User: What is the target?

Advisor: It is a Nocardioides protein of the WXG100 family, possibly just one domain of it. The site is a helical surface combining small residues with polar and charged ones.

User: What are the starting sequences?

Advisor: The target: MSNSMQGMDTDQGREVGQNMGSQAGQVAGMVSSISAMIQGLKWTGSDRETFESDWSGSFAPQANNASQTLEEQGRTLVWHADRQDAASS

The binder, a nanobody: EVQLVESGGGLVQPGGSLRLSCVGSGRTDSIAAMGWYRQAPGQEPEFLARIITVGIAAYADSVKGRFTISRDLAKSTVYLQMDYLKPEDTAVYYCNALGPVGFFNAWGQGTQVTVSS

Numbering is sequential along each chain, not by an antibody scheme. All structures and binding effects here are computed, not measured.

User: What does the first step, T53N with L98V, do?

Advisor: It is expected to hurt badly. Originally, the backbone of CDR2's Thr53 hydrogen-bonds to target Ser32, and CDR3's Leu98 lies against target Gly21, Ala24, Gly25 and Glu71. Shorter valine may underfill that patch, but the variant has no reliable pose to inspect.

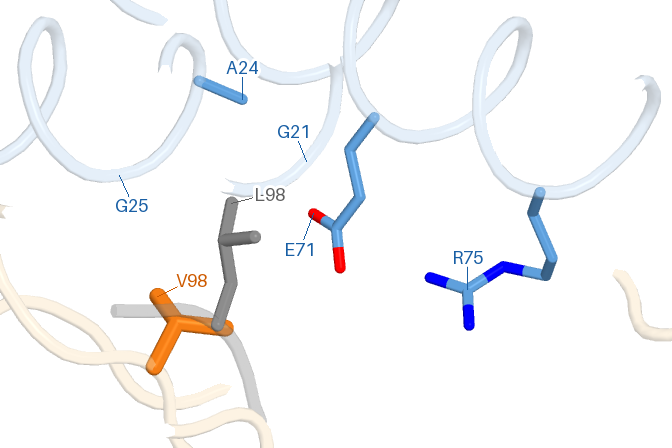
L98V near target Gly21, Gly25 and Glu71, with the old side chain gray, the new orange and target residues blue. Each close-up shows one of several predicted models, with close polar atoms joined by dashes; the description keeps to bonds found in a majority of the models.

User: What about R50Q, A57N, V101N and F103V?

Advisor: These are expected to hurt severely, leaving no trustworthy pose. CDR2's Arg50 hydrogen-bonds to target Asn64, Ser67 and Gln68 and forms a salt bridge with Glu71, which neutral glutamine cannot do. CDR3's Phe103 covers target Gln18, Gly21, Gly74 and Arg75. Binder Ala57 and Val101 are peripheral, making the other two substitutions likelier causes.

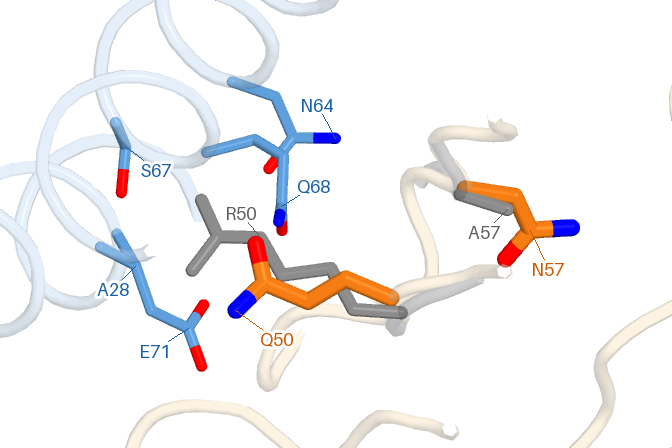
R50Q and A57N, overlaid on the earlier pose, near target Asn64 and Glu71.

User: And I56M, L98V, P100G and F103L?

Advisor: Again they are expected to hurt greatly, and placement is uncertain. CDR2's Ile56 rests on target Ala60 and Asn64, and Pro100's backbone in CDR3 hydrogen-bonds to target Ser22. Glycine may loosen that loop just as positions 98 and 103 lose bulk.

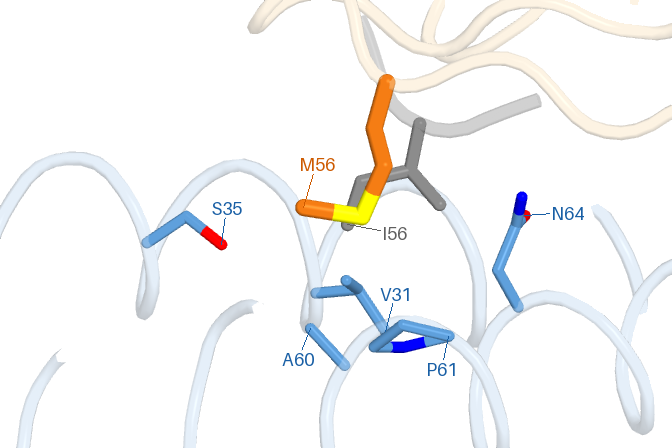
I56M near target Ala60, Pro61 and Asn64.

User: How do T53I and A58S fare?

Advisor: This CDR2 pair is expected to help and enters the baseline. Ile53 keeps the backbone bond to target Ser32 and adds packing there. Ala58 only skims the target, whereas serine's hydroxyl hydrogen-bonds to its Asn64 and Gln68. Either gain could outweigh framework Trp107 losing contact with target Arg75.

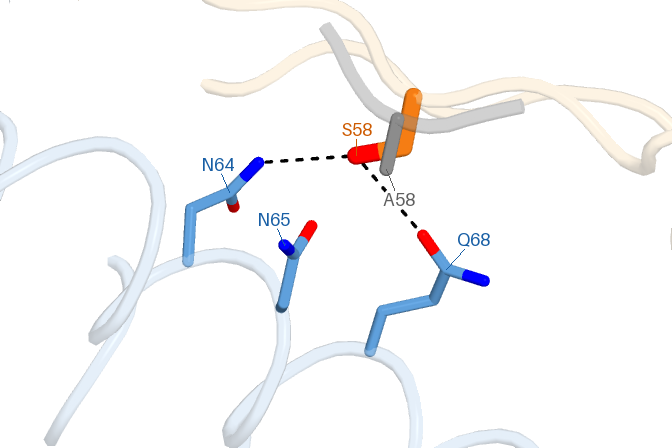
A58S near target Asn64 and Gln68.

User: What follows from R50K and V54L?

Advisor: The pair is expected to hurt considerably and gives no dependable pose. Lysine keeps the charge but lacks arginine's broad hydrogen-bonding head, so charge alone may be insufficient. Leucine might also fit poorly where CDR2's Val54 meets target Ser32 and Ser35.

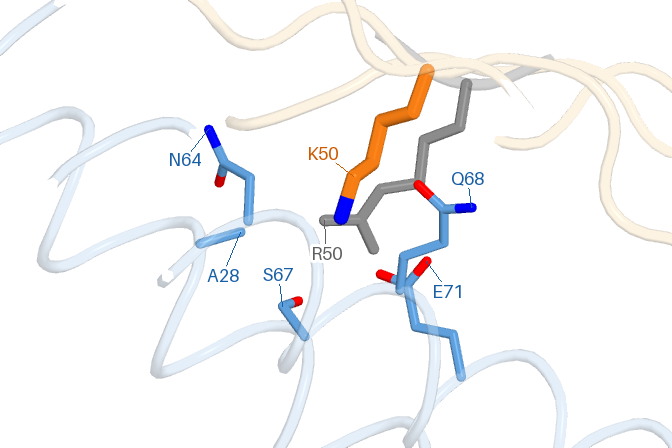
R50K near target Asn64, Ser67 and Glu71.

User: What about A32L, V54I, I56M and V101E?

Advisor: Together they are expected to help, and all are carried forward. In CDR1, Leu32 settles against target Gly25, which alanine only grazes. Ile54 still meets target Ser32 and Ser35, though without valine's backbone bond, and Met56 extends its position's contacts to target Pro61. Glu101 gains a backbone bond to target Gln18.

Binder Trp107 regains target Arg75, while Ile53 and Ser58 lose their bonds to target Ser32 and Asn64, respectively. Fuller packing may explain the gain. I56M also appears in the third step, so its company evidently matters.

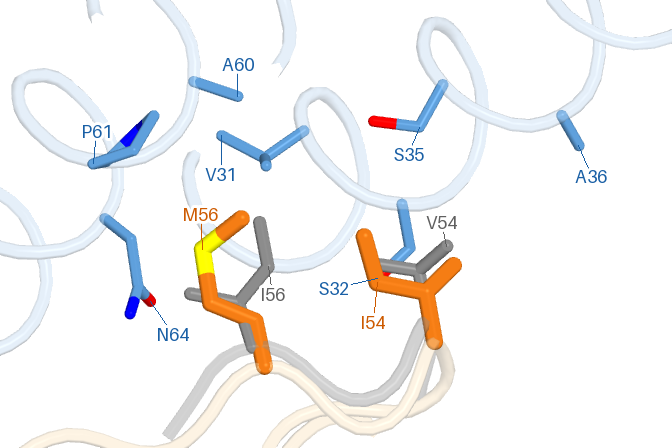
V54I and I56M near target Ser32, Ser35 and Pro61.

User: And L32Y, I53L and M56Y?

Advisor: They are expected to hurt. Tyr32 adds target Gly29 to Gly25, while position 53 hardly engages either way. Tyr56 trades target Pro61 and Asn64 for Val31, perhaps fitting less well than flexible methionine. Binder Ile54 gains contacts, so the explanation is incomplete.

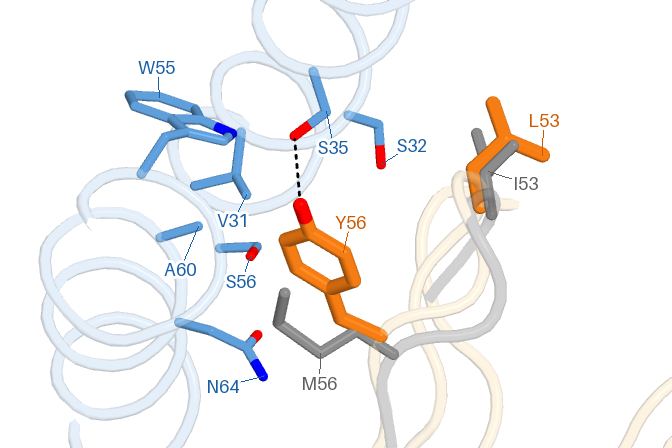
M56Y and I53L near target Val31, Ser32 and Ala60.

User: What do A33L, L98I and F104P do?

Advisor: These are expected to help and join the baseline. CDR1's Leu33 and CDR3's Pro104 brush the target where their predecessors make no lasting contact. Ile98 keeps only target Glu71 from leucine's patch. In the framework, Tyr37 gains packing with target Glu71 and Glu44 a hydrogen bond to target Thr76, although binder Ile52 and Glu101 lose contacts. The benefit may be indirect, with proline stiffening CDR3 or the framework seating better.

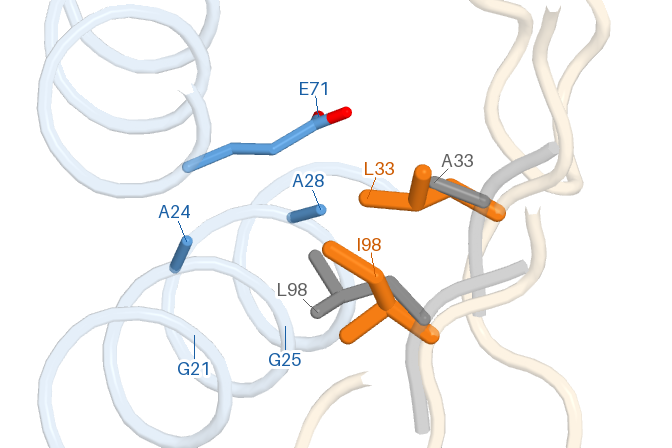
L98I and A33L near target Gly25, Ala28 and Glu71.

User: How about I54T, N96G, P100S and G102R?

Advisor: This step is expected to hurt heavily. Thr54 keeps target Ser32 but loses Ser35. In CDR3, Gly96 forfeits asparagine's hydrogen bonds to target Glu71 and Arg75, Ser100 loses the bond to target Ser22, and Arg102 lacks even glycine's faint contacts. Binder Phe103 also loses some contacts, suggesting a disturbed loop.

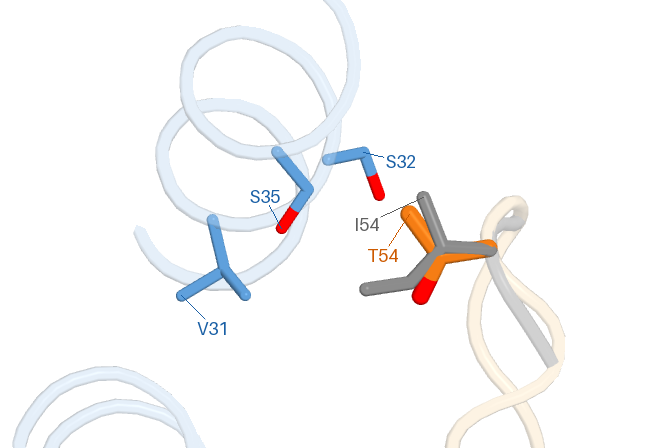
I54T near target Ser32 and Ser35.

User: And I52L, A57T, S58D and G99V?

Advisor: Expect these to hurt substantially. In CDR2, Leu52 keeps target Ala28 but loses Val31, Asp58 drops serine's bond to target Gln68, and position 57 stays disengaged. CDR3's Val99 gains a backbone bond to target Ser22, apparently too little compensation as binder Ile54 and Met56 also shed contacts.

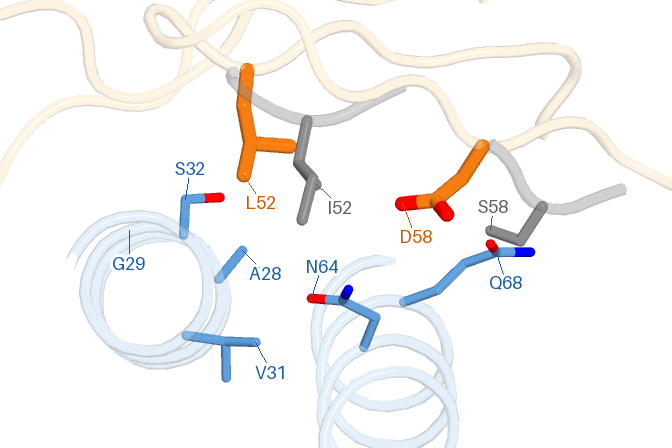
I52L and S58D near target Ala28, Val31 and Gln68.

User: What happens with L33M, P100I and F103I?

Advisor: They are expected to hurt sharply, with no credible pose. Binder Leu33 is marginal, but Pro100 bonds to target Ser22, and Phe103 now reaches target Val78 as well. Isoleucine probably replaces neither proline's rigidity nor a flat ring lying over exposed glycines.

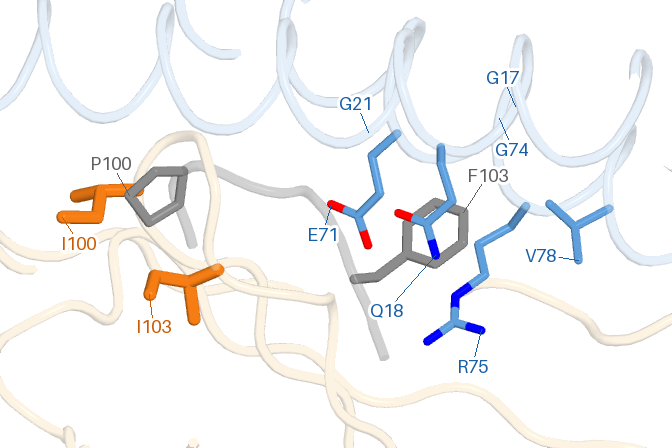
F103I and P100I, overlaid on the earlier pose, near target Gly21, Gly74 and Val78.

User: What about I98R, P100L, G102Y and F103E?

Advisor: This CDR3 set is expected to hurt a great deal. Arg98 gains a salt bridge to target Glu71 and a bond to Gly21's backbone, but approaches the target's like-charged Arg75. Tyr102 gains packing with target Gln18, Gly21 and Ser22. However, Leu100 loses the Ser22 bond and Glu103 keeps none of phenylalanine's contacts, which plausibly outweighs the gains.

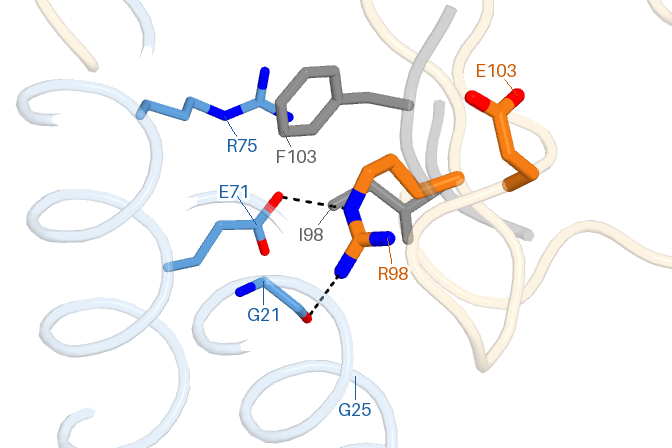
F103E and I98R, with the old binder overlaid on the new pose, near target Glu71 and Arg75.

User: And L32I, R50F, I54L and S58K?

Advisor: They are expected to hurt markedly, and the pose is unresolved. Phenylalanine cannot supply Arg50's polar network, and lysine is much longer than the serine bonding to target Gln68. The other substitutions alter branching beside target Gly25 and Ser35, with unknown individual effects.

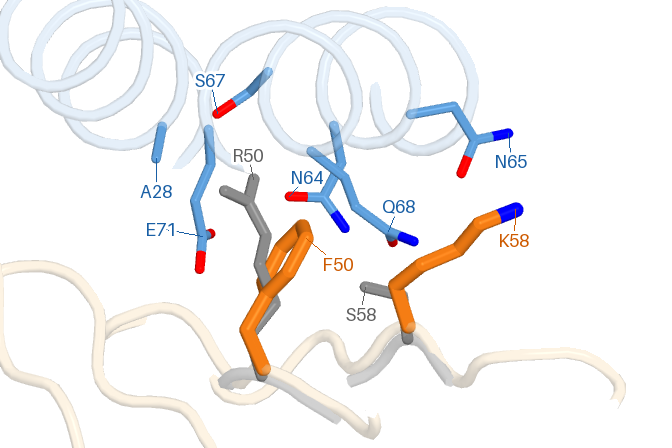
R50F and S58K, overlaid on the earlier pose, near target Gln68 and Glu71.

User: How do R50Y, I52W and Y59T fare?

Advisor: These CDR2 substitutions are expected to hurt strongly, yielding no convincing pose. Tyrosine cannot form the salt bridge to target Glu71, and tryptophan may crowd target Ala28 and Val31. Binder Tyr59 only grazes target Gln68.

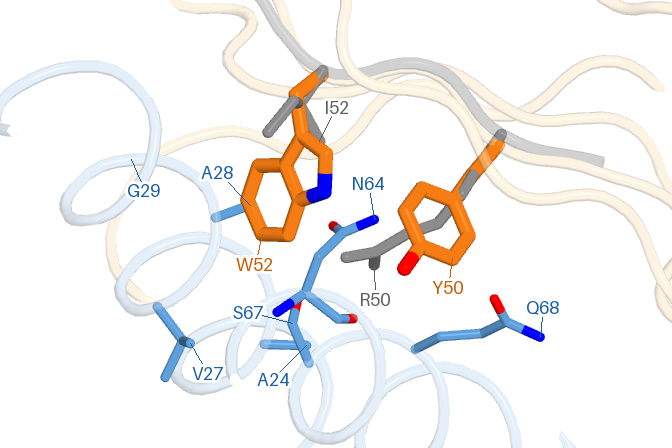
R50Y and I52W, overlaid on the earlier pose, near target Ala28 and Ser67.

User: What about L32I, I54E, S58M and Y59F?

Advisor: The set is expected to hurt badly. Ile32 retains target Gly25, but charged Glu54 loses target Ser35 and Phe59 makes no lasting contact. Met58 trades the hydrogen bond for packing with target Asn64, Asn65 and Gln68. Binder Arg50, Ile52 and Met56 also lose contacts, suggesting CDR2 shifts.

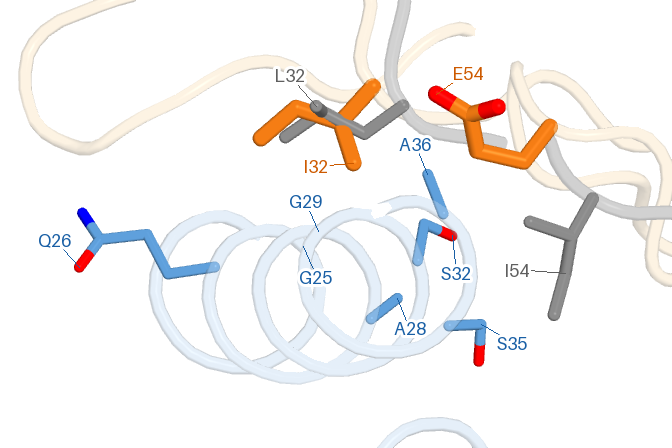
L32I and I54E near target Gly25, Ser32 and Ser35.

User: And L32F with N105Y?

Advisor: This step is expected to hurt severely. Phe32 spreads from target Gly25 onto Gln26 and Gly29, but CDR3's Tyr105 loses asparagine's hydrogen bond to target Gln18. Binder Asn96 and Pro100 lose their bonds to target Arg75 and Ser22, so either ring may displace CDR3.

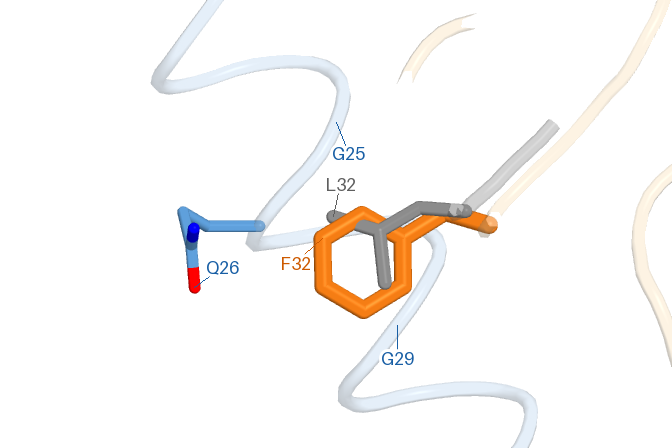
L32F near target Gly25, Gln26 and Gly29.

User: Which design is best overall?

Advisor: The baseline carrying A32L, A33L, T53I, V54I, I56M, A58S, L98I, V101E and F104P. It is predicted to bind far better than the start, with a confidently modelled interface.

Its sequence: EVQLVESGGGLVQPGGSLRLSCVGSGRTDSILLMGWYRQAPGQEPEFLARIIIIGMASYADSVKGRFTISRDLAKSTVYLQMDYLKPEDTAVYYCNAIGPEGFPNAWGQGTQVTVSS

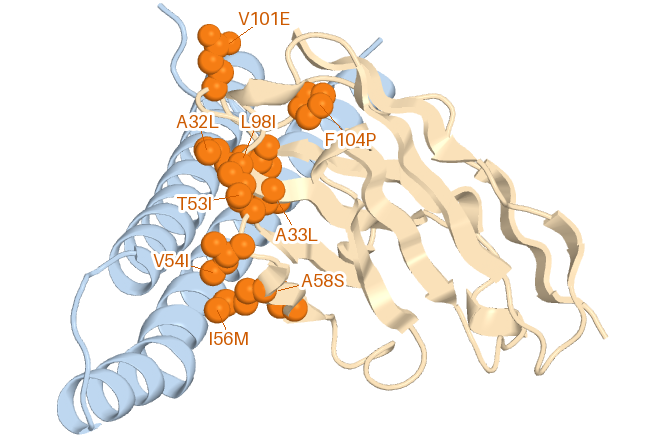
The final complex, with the target pale blue, the binder pale orange and side chains differing from the start as orange spheres.

User: What does this target want from a binder?

Advisor: The predictions favor a polar center, with binder Arg50, Asn96 and Tyr37 engaging target Glu71, and small, polar Ser58 bonding to target Gln68. Around it they favor aliphatic side chains at binder positions 32, 52, 54 and 98, and flexible Met56. CDR3 suits rigid Pro100, aromatic Phe103 over the target's glycines, and Asn105 bonding to target Gln18. Framework Glu44, Pro45, Phe47 and Trp107 complete the contact along the target helix from Gln68 to Trp79.

They disfavor replacing binder Arg50, Pro100 or Phe103, rings at 32, and polar residues at 54. Every step combines substitutions, so these individual preferences remain inferences.